Fitting an antibody to an Smr domain

How can a binder cover a greasy patch that is surrounded by charges? Nonpolar side chains gain from burial, but charged ones lose their water and need partners in its place. The target here, an Smr domain-containing protein from Ignavibacteriota, posed this problem along a helix and its neighbouring segments. All the structures and binding outcomes that follow were computed by a model, and none was measured.

Target sequence: MHNYIYTLDIAHPPVSSDEAEVIMQVEVRKIRNSSSLRVLKIIHGYGSGGRGGTLKTTIRNWLFENRSSFRCMIDGEQANIYNEDIQQMLRECGHNADTDLRSPNRGITIVWVK

Starting antibody Fv: VH: QVQLQQSGPELVRPGASVKMSCKASGYTGTYAFMHWVKQRPGQALEWIGMILLIYDESTLNQKFRGKATLNVDKSSNTAYMQLSSLTSEDSAVYYCARLGDWDHYWGQGTTLTVSS VL: DIQMTQSPASLSASVGETVTITCRASENIDDELTWYQQKQGKSPQLLVYNADNLAEGVPSRFSGSGSGTQFSLKINSLQPEDFGGYFCQHHHSLPYTFGGGTKLEVK

Here is the predicted structure of the unmutated complex.
């Protein structure tokens, strides 16, 4: 089973907002040029005690501004087996064992790049 | 506790190129950036750009495109900056730095003198 | 590019006085402003981050304030080691830009 999801952890340790934007640009480009990767899963966290809340906002704002560059973005809070975008992604990209596709996680965002 | 050690002073002629280095020691994280800053006497400091060390991917201030090139040697954890087509305006102290929100580390600076 | 206007460019003061240095940003930068101290011939040293947070080891006579476009660094009861250069930097967006600096000299 070939894994088409790349997991990007920018929350452990956290990076600055400007640095995060560059990292996302680079990782999206690498996925576009990949023969096997199609989806970017971003671990950014969600607040309290760390930079997760600010970083989460930065990430999701950047993705929204750049949304014409991908098929869709899926907030981790909306990830479950009934999510229509996830179901379409699984139909086009294949099965995947990542539990974040089936269980809500407010510390991530899933980006279906291609 | 990151330490940044920069290469020694450079004296060069106009029109030449120069390459200076910044070696990092200590923990730097997977997605670490190295920043470069120019300082001329009597002028504000200028941010030249930054490089994502793991991928050797640079982001330059538009003002320095065509002037500065940033690279990294991952095996030695050393960042490099090359300056081309040197003029007297390039005479300055150049710093490498880690510029986090609360966690800053600066190299000791490399003095570049471009003389006729 | 966001322009940082720092004033005054030069300031003379005596030990024990209180001084204030200001930076104005050409557009809103929230609280994303850093203050540095730089002694002659030395690297910049972090004083204040995110407008009003003192860096570790910085004496409490230093304080930062402001948000949006107006920011200040205040030094209470100046000590001999406080004379030198000071400048601000925003980190709101790329490229980062710096204030023109303030030279604090003994009167």

Binder residues carry the prefix H: for the heavy chain or L: for the light, and target residues have none. Numbering is sequential along each chain and follows no antibody scheme.

At the start, H:F33 lay against E19, V22 and I23, while H:Y55 rested on V26, E27 and K30 and hydrogen-bonded to E27. The light chain met D18 through CDR-L3. Each mutant was made from, and compared with, the best design so far, called the reference.

1. H:T30K, in CDR-H1, ranked better than the starting design and became the reference. The threonine had made no lasting contact with the target, whereas the lysine hydrogen-bonded to Y6, on a strand. Its longer, flexible side chain probably brought a donor within reach of the tyrosine.

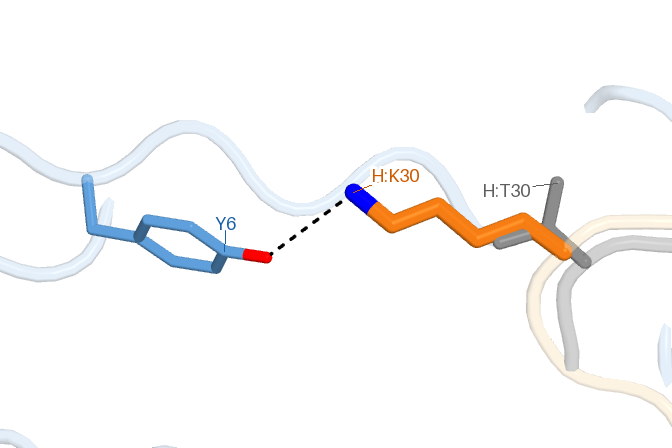
H:T30K beside target Y6, with the old side chain in gray, the new one in orange and the target in blue. Throughout, dashed lines are the polar contacts of just the one model drawn; the text follows the consensus of the predictions, so the two can differ.

2. H:F33Q/H:Y55D ranked far worse and was discarded. The mutant could not be placed on the target reliably, so its contacts were unknown. Both substitutions replaced aromatic rings that had covered the helix with polar groups, and the aspartate may also have been repelled by E27.

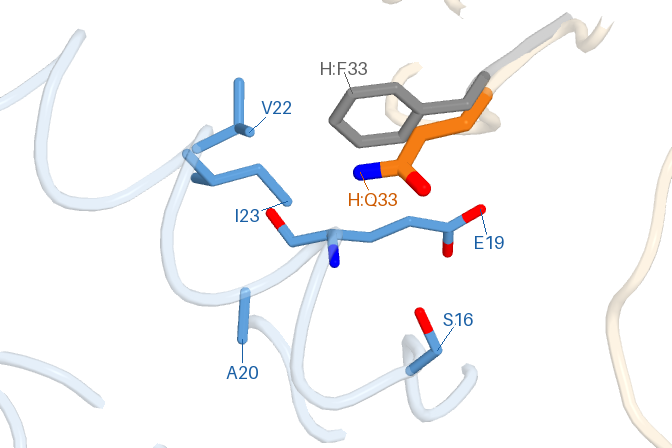
H:F33Q, overlaid on the reference pose, with target S16, E19, A20, V22 and I23.

3. L:H91S/L:Y96R, in CDR-L3, was predicted to improve binding and was carried forward. L:Y96 had touched and hydrogen-bonded to D18. The arginine still lay against D18, but now formed salt bridges with D18 and E19 and a hydrogen bond to S16. Where L:H91 had only grazed D18, L:S91 made a backbone-to-backbone hydrogen bond with it, and L:E32 gained hydrogen bonds and packing with S17. A cation suits neighbouring carboxylates, and the small serine may have let the loop settle closer, though neither substitution was tested alone.

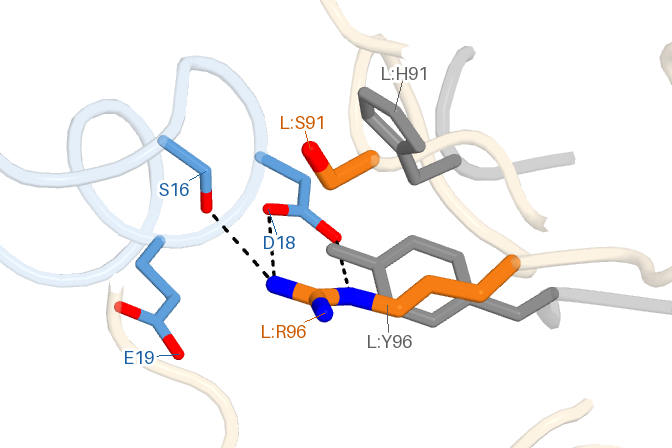
L:Y96R and L:H91S with target S16, D18 and E19.

4. H:Y55H/L:S93N came out behind in the prediction and was dropped. In CDR-H2, histidine kept neither the tyrosine's packing on V26, E27 and K30 nor its hydrogen bond. L:N93 merely brushed D18, as the serine had. The heavy-chain substitution was thus the likelier cause, perhaps because the smaller ring could not span the gap.

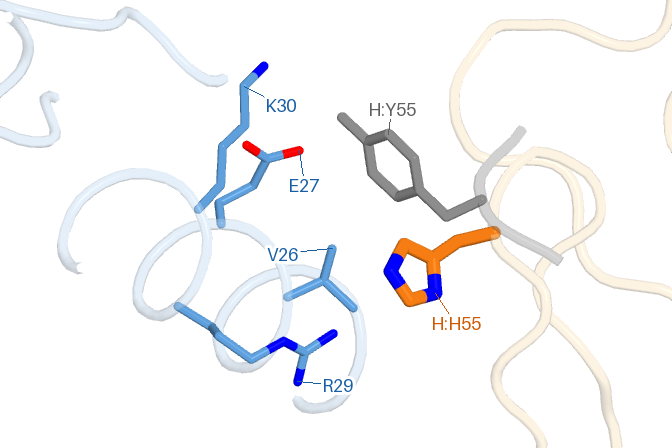
H:Y55H with target V26, E27, R29 and K30.

5. L:N50Q/L:S91T ranked about level with the reference, which was retained. The glutamine, in CDR-L2, gave up the asparagine's contact with R51, suggesting that this contact mattered little. L:T91 preserved the hydrogen bond to D18, a reminder that a bond between backbones can survive a change of side chain.

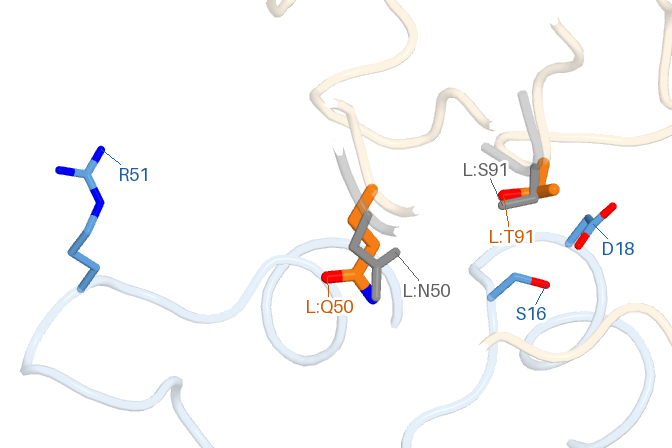
L:S91T and L:N50Q with target S16, D18 and R51.

6. With L:D30N, in CDR-L1, predicted binding was essentially unchanged, and the reference stood. The aspartate had rested against T54, while the asparagine found no consistent partner, and L:E32 stopped packing against S17. Neither those contacts nor the negative charge of L:D30 appeared to contribute much.

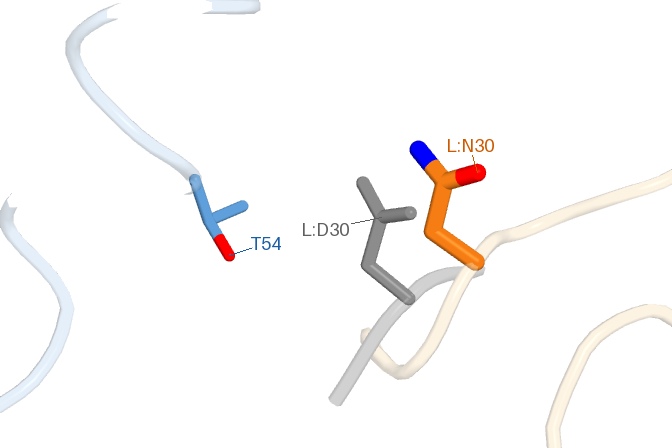
L:D30N with target T54.

7. L:D31G, at the adjacent position, made no appreciable difference to the ranking and was not kept. The aspartate had only skimmed T54, and glycine made no stable contact. Removing the side chain evidently cost little in this background.

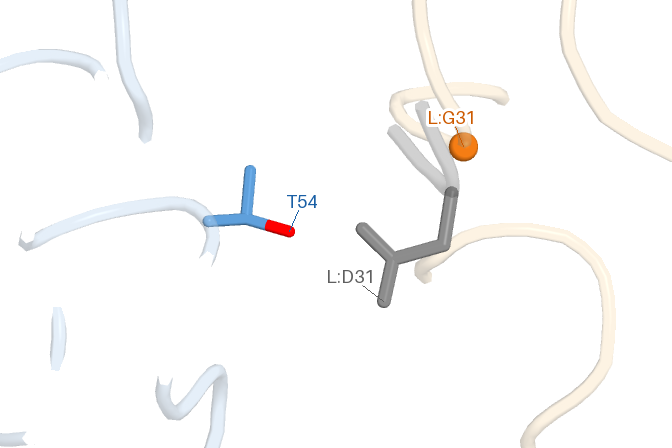
L:D31G with target T54.

8. L:E32P/L:L94Y was predicted to weaken binding and was set aside. L:E32 had hydrogen-bonded to S17, including its backbone, formed a salt bridge with R51, and lain against both of them and T54. Proline, which has no polar side-chain group, did none of this. L:Y94 did more than the leucine, adding hydrogen bonds to D18 and contact with V22, and H:D101 reached S16. However, L:S91 lost its bond to D18, L:R96 its salt bridge to E19, and H:M50 its contact with E19. The gains apparently failed to repay the damage to this polar network.

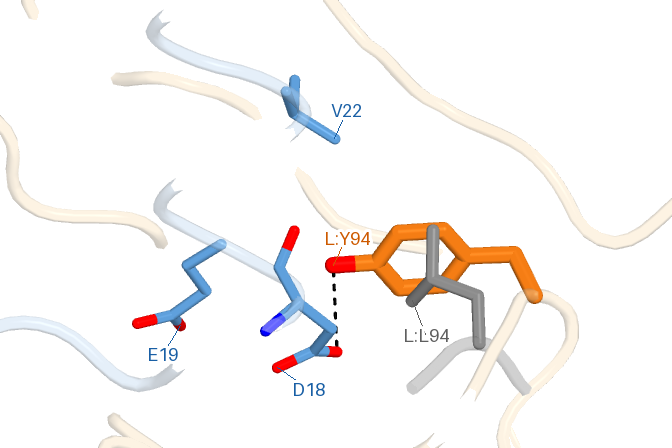
L:L94Y with target D18, E19 and V22.

9. H:F33Y/H:T59I came out far behind in the prediction and was rejected. The contacts did not readily explain this. Tyrosine covered E19, V22 and I23 as phenylalanine had, and the isoleucine, in CDR-H2, firmed up a marginal contact with V22. Elsewhere, H:R98 gained a salt bridge to E19 and H:D101 met R51, while L:E32 lost part of its hold on S17. Burying an unpaired hydroxyl was one possible cost.

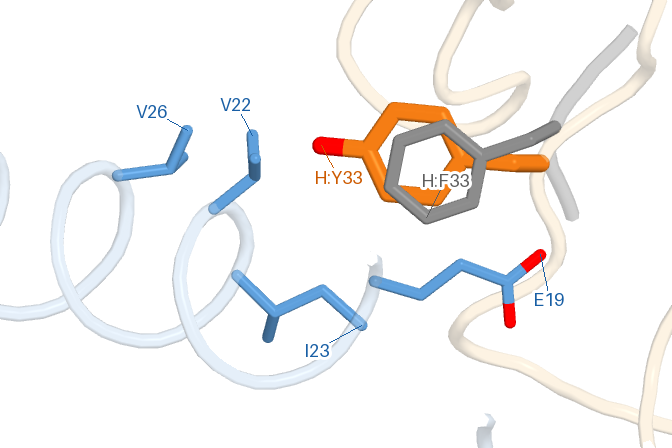
H:F33Y with target E19, V22, I23 and V26.

10. H:F33L/H:Y55I was predicted to impair binding severely, leaving the reference in place. Leucine reached E19 and I23 but missed V22. Isoleucine retained only a glancing contact with V26 and lost E27 and K30, and the packing of L:E32 against S17 also lapsed. Since both new side chains were nonpolar, hydrophobicity alone seemed insufficient without the reach and shape of the rings.

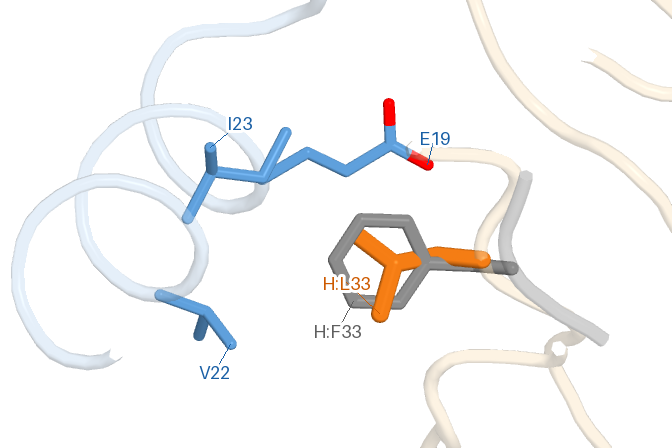
H:F33L with target E19, V22 and I23.

11. H:F33L/H:E57D ranked worse and was not adopted. Leucine again missed V22, while the aspartate, in CDR-H2, kept the glutamate's salt bridge to R29 and added contact with V26. That pointed to the leucine as the probable liability. The setback was smaller than in mutant 10, consistent with a benefit from retaining H:Y55.

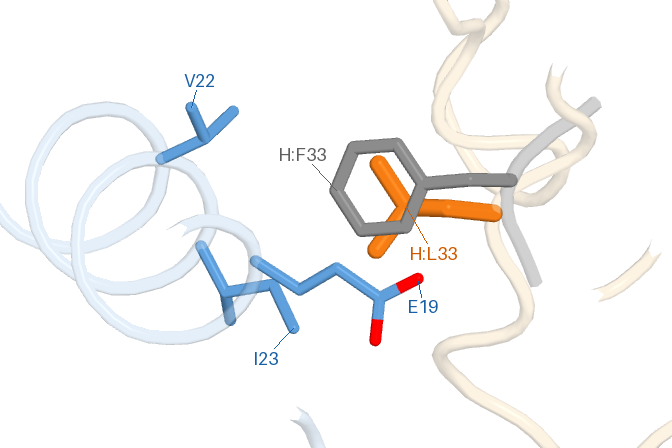
H:F33L beside target E19, V22 and I23.

12. For H:F33Y/L:R96H, the prediction was much weaker binding, and the reference stayed. No trustworthy pose emerged from which to read new contacts. Histidine is shorter than arginine and mostly uncharged at neutral pH, so it would be a poorer partner for D18 and E19. The tyrosine, shared with mutant 9, may have added to the loss.

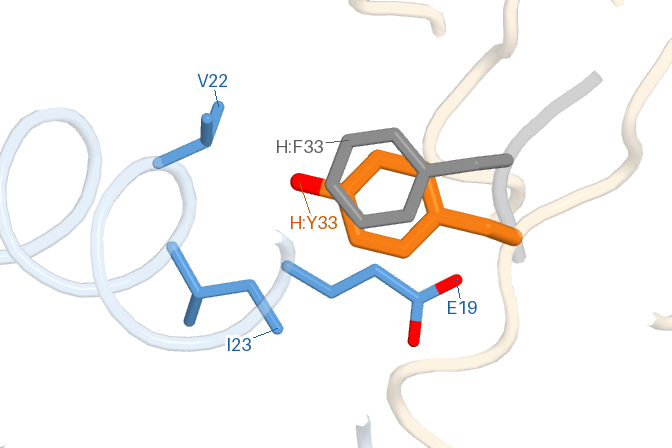
H:F33Y with target E19, V22 and I23.

13. H:F33W/L:L94K ranked far worse and was abandoned. The antibody adopted a different pose, with tryptophan against D18 and V22 and away from E19 and I23. The lysine lost the leucine's contact with D18, despite offering a complementary charge. The bulky indole may not have fitted the space that phenylalanine had occupied.

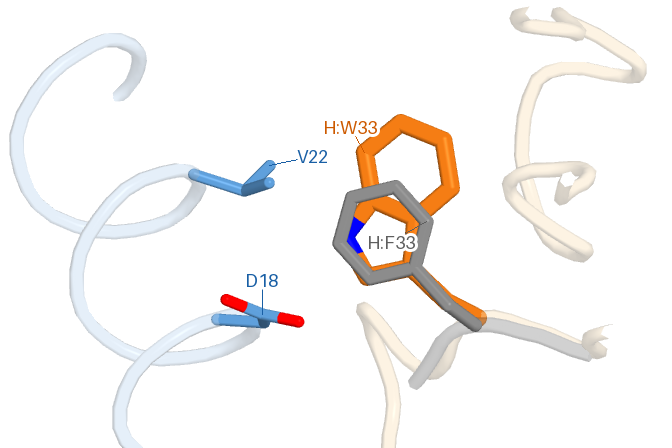
H:F33W with target D18 and V22, with the reference binder overlaid on the mutant's pose.

14. L:D30M/L:L94A came out ahead in the prediction and became the reference. Methionine extended the aspartate's contact with T54 to T57, and neighbouring L:D31 gained a hydrogen bond to T54. Alanine largely withdrew from D18, while H:M50 gained contact with D18 and lost V22. A flexible nonpolar chain plausibly suited the threonine methyl groups better than aspartate or asparagine had, although the room freed by alanine could also have helped.

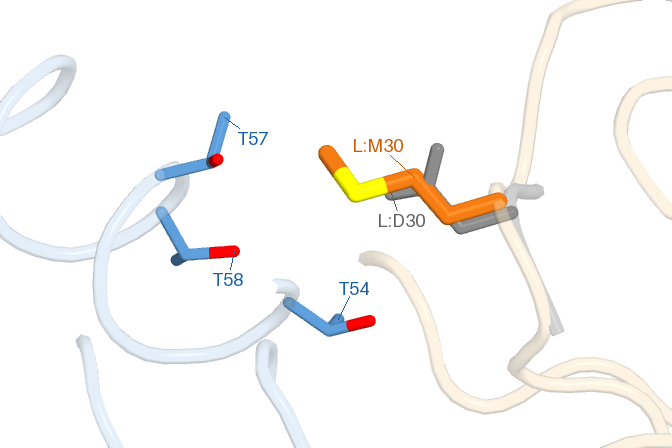
L:D30M with target T54, T57 and T58.

15. H:T59R/L:R96F was predicted to weaken binding greatly and was not retained. H:R59 lay against V22, which the threonine had hardly reached, and hydrogen-bonded to Q25. L:F96 still touched D18, but the salt bridges to D18 and E19 and the hydrogen bond to S16 vanished, as did the backbone bond from L:S91. Covering an acidic patch without balancing its charge was the likely penalty.

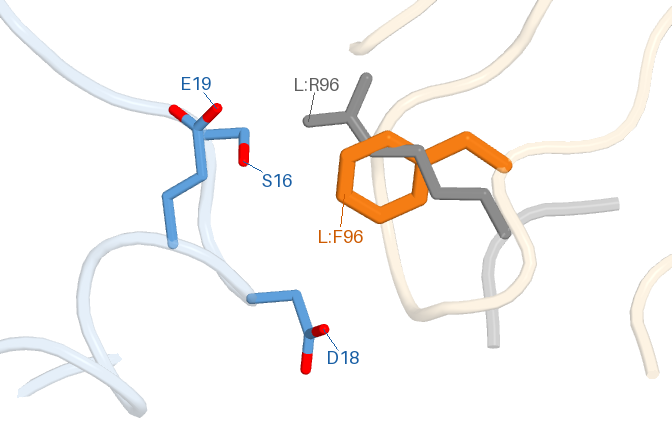
L:R96F with target S16, D18 and E19.

16. H:D101L/H:W102V, in CDR-H3, left the ranking much as it was and did not replace the reference. Leucine settled against P14, where aspartate had only grazed P14 and R51, while valine kept little of the tryptophan's contact with P13 and P14. R51 also lost its salt bridge with L:E32 and its packing with L:N50. Either gains and losses cancelled, or these target loops contributed little.

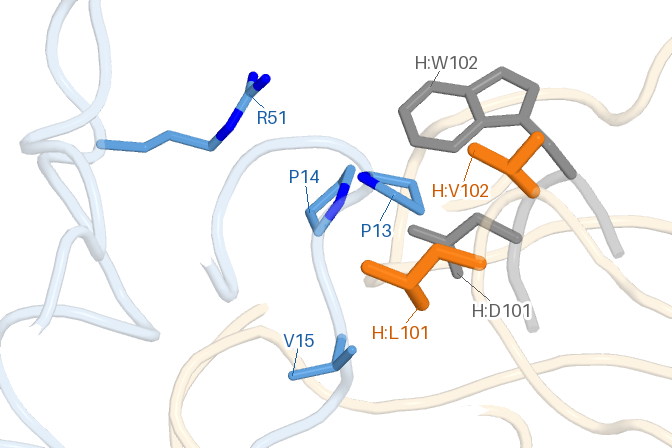
H:W102V and H:D101L with target P13, P14, V15 and R51.

The best design overall was mutant 14, which carried H:T30K/L:D30M/L:H91S/L:L94A/L:Y96R. It ranked far better than the starting antibody, and its interface was predicted with confidence.

Final sequence: VH: QVQLQQSGPELVRPGASVKMSCKASGYTGKYAFMHWVKQRPGQALEWIGMILLIYDESTLNQKFRGKATLNVDKSSNTAYMQLSSLTSEDSAVYYCARLGDWDHYWGQGTTLTVSS VL: DIQMTQSPASLSASVGETVTITCRASENIMDELTWYQQKQGKSPQLLVYNADNLAEGVPSRFSGSGSGTQFSLKINSLQPEDFGGYFCQHSHSAPRTFGGGTKLEVK

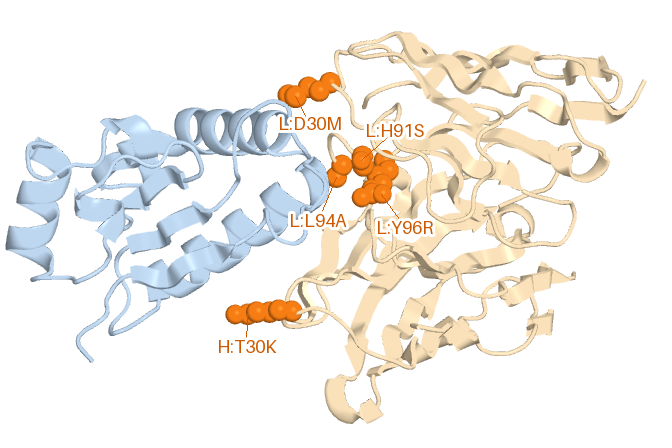
The final complex, with the target in pale blue, the binder in pale orange and the side chains that differ from the start as orange spheres.

On this target, the predictions favored aromatic rings along the helix: phenylalanine at H:33 over E19, V22 and I23, and tyrosine at H:55 over V26, E27 and K30. Every mutant that altered either ranked worse, although none altered one alone. At the acidic end of the helix, they favored arginine at L:96 facing D18 and E19, serine or threonine at L:91 for the backbone bond to D18, and glutamate at L:32 beside S17.

At the margins, the predictions favored reach: lysine at H:30 for Y6, and methionine at L:30 for T54 and T57, the latter accompanied by alanine at L:94. H:Y31, hydrogen-bonded to Y6 and E27, and H:H35, bonded to E19, also carried the modelled interface but were never varied. Either acidic side chain at H:57 could pair with R29.

The predictions argued against resizing the ring at H:33 or making it polar, shortening H:Y55, removing the positive charge at L:96, and placing proline at L:32. Extra contacts elsewhere did not rescue mutants that disturbed these positions.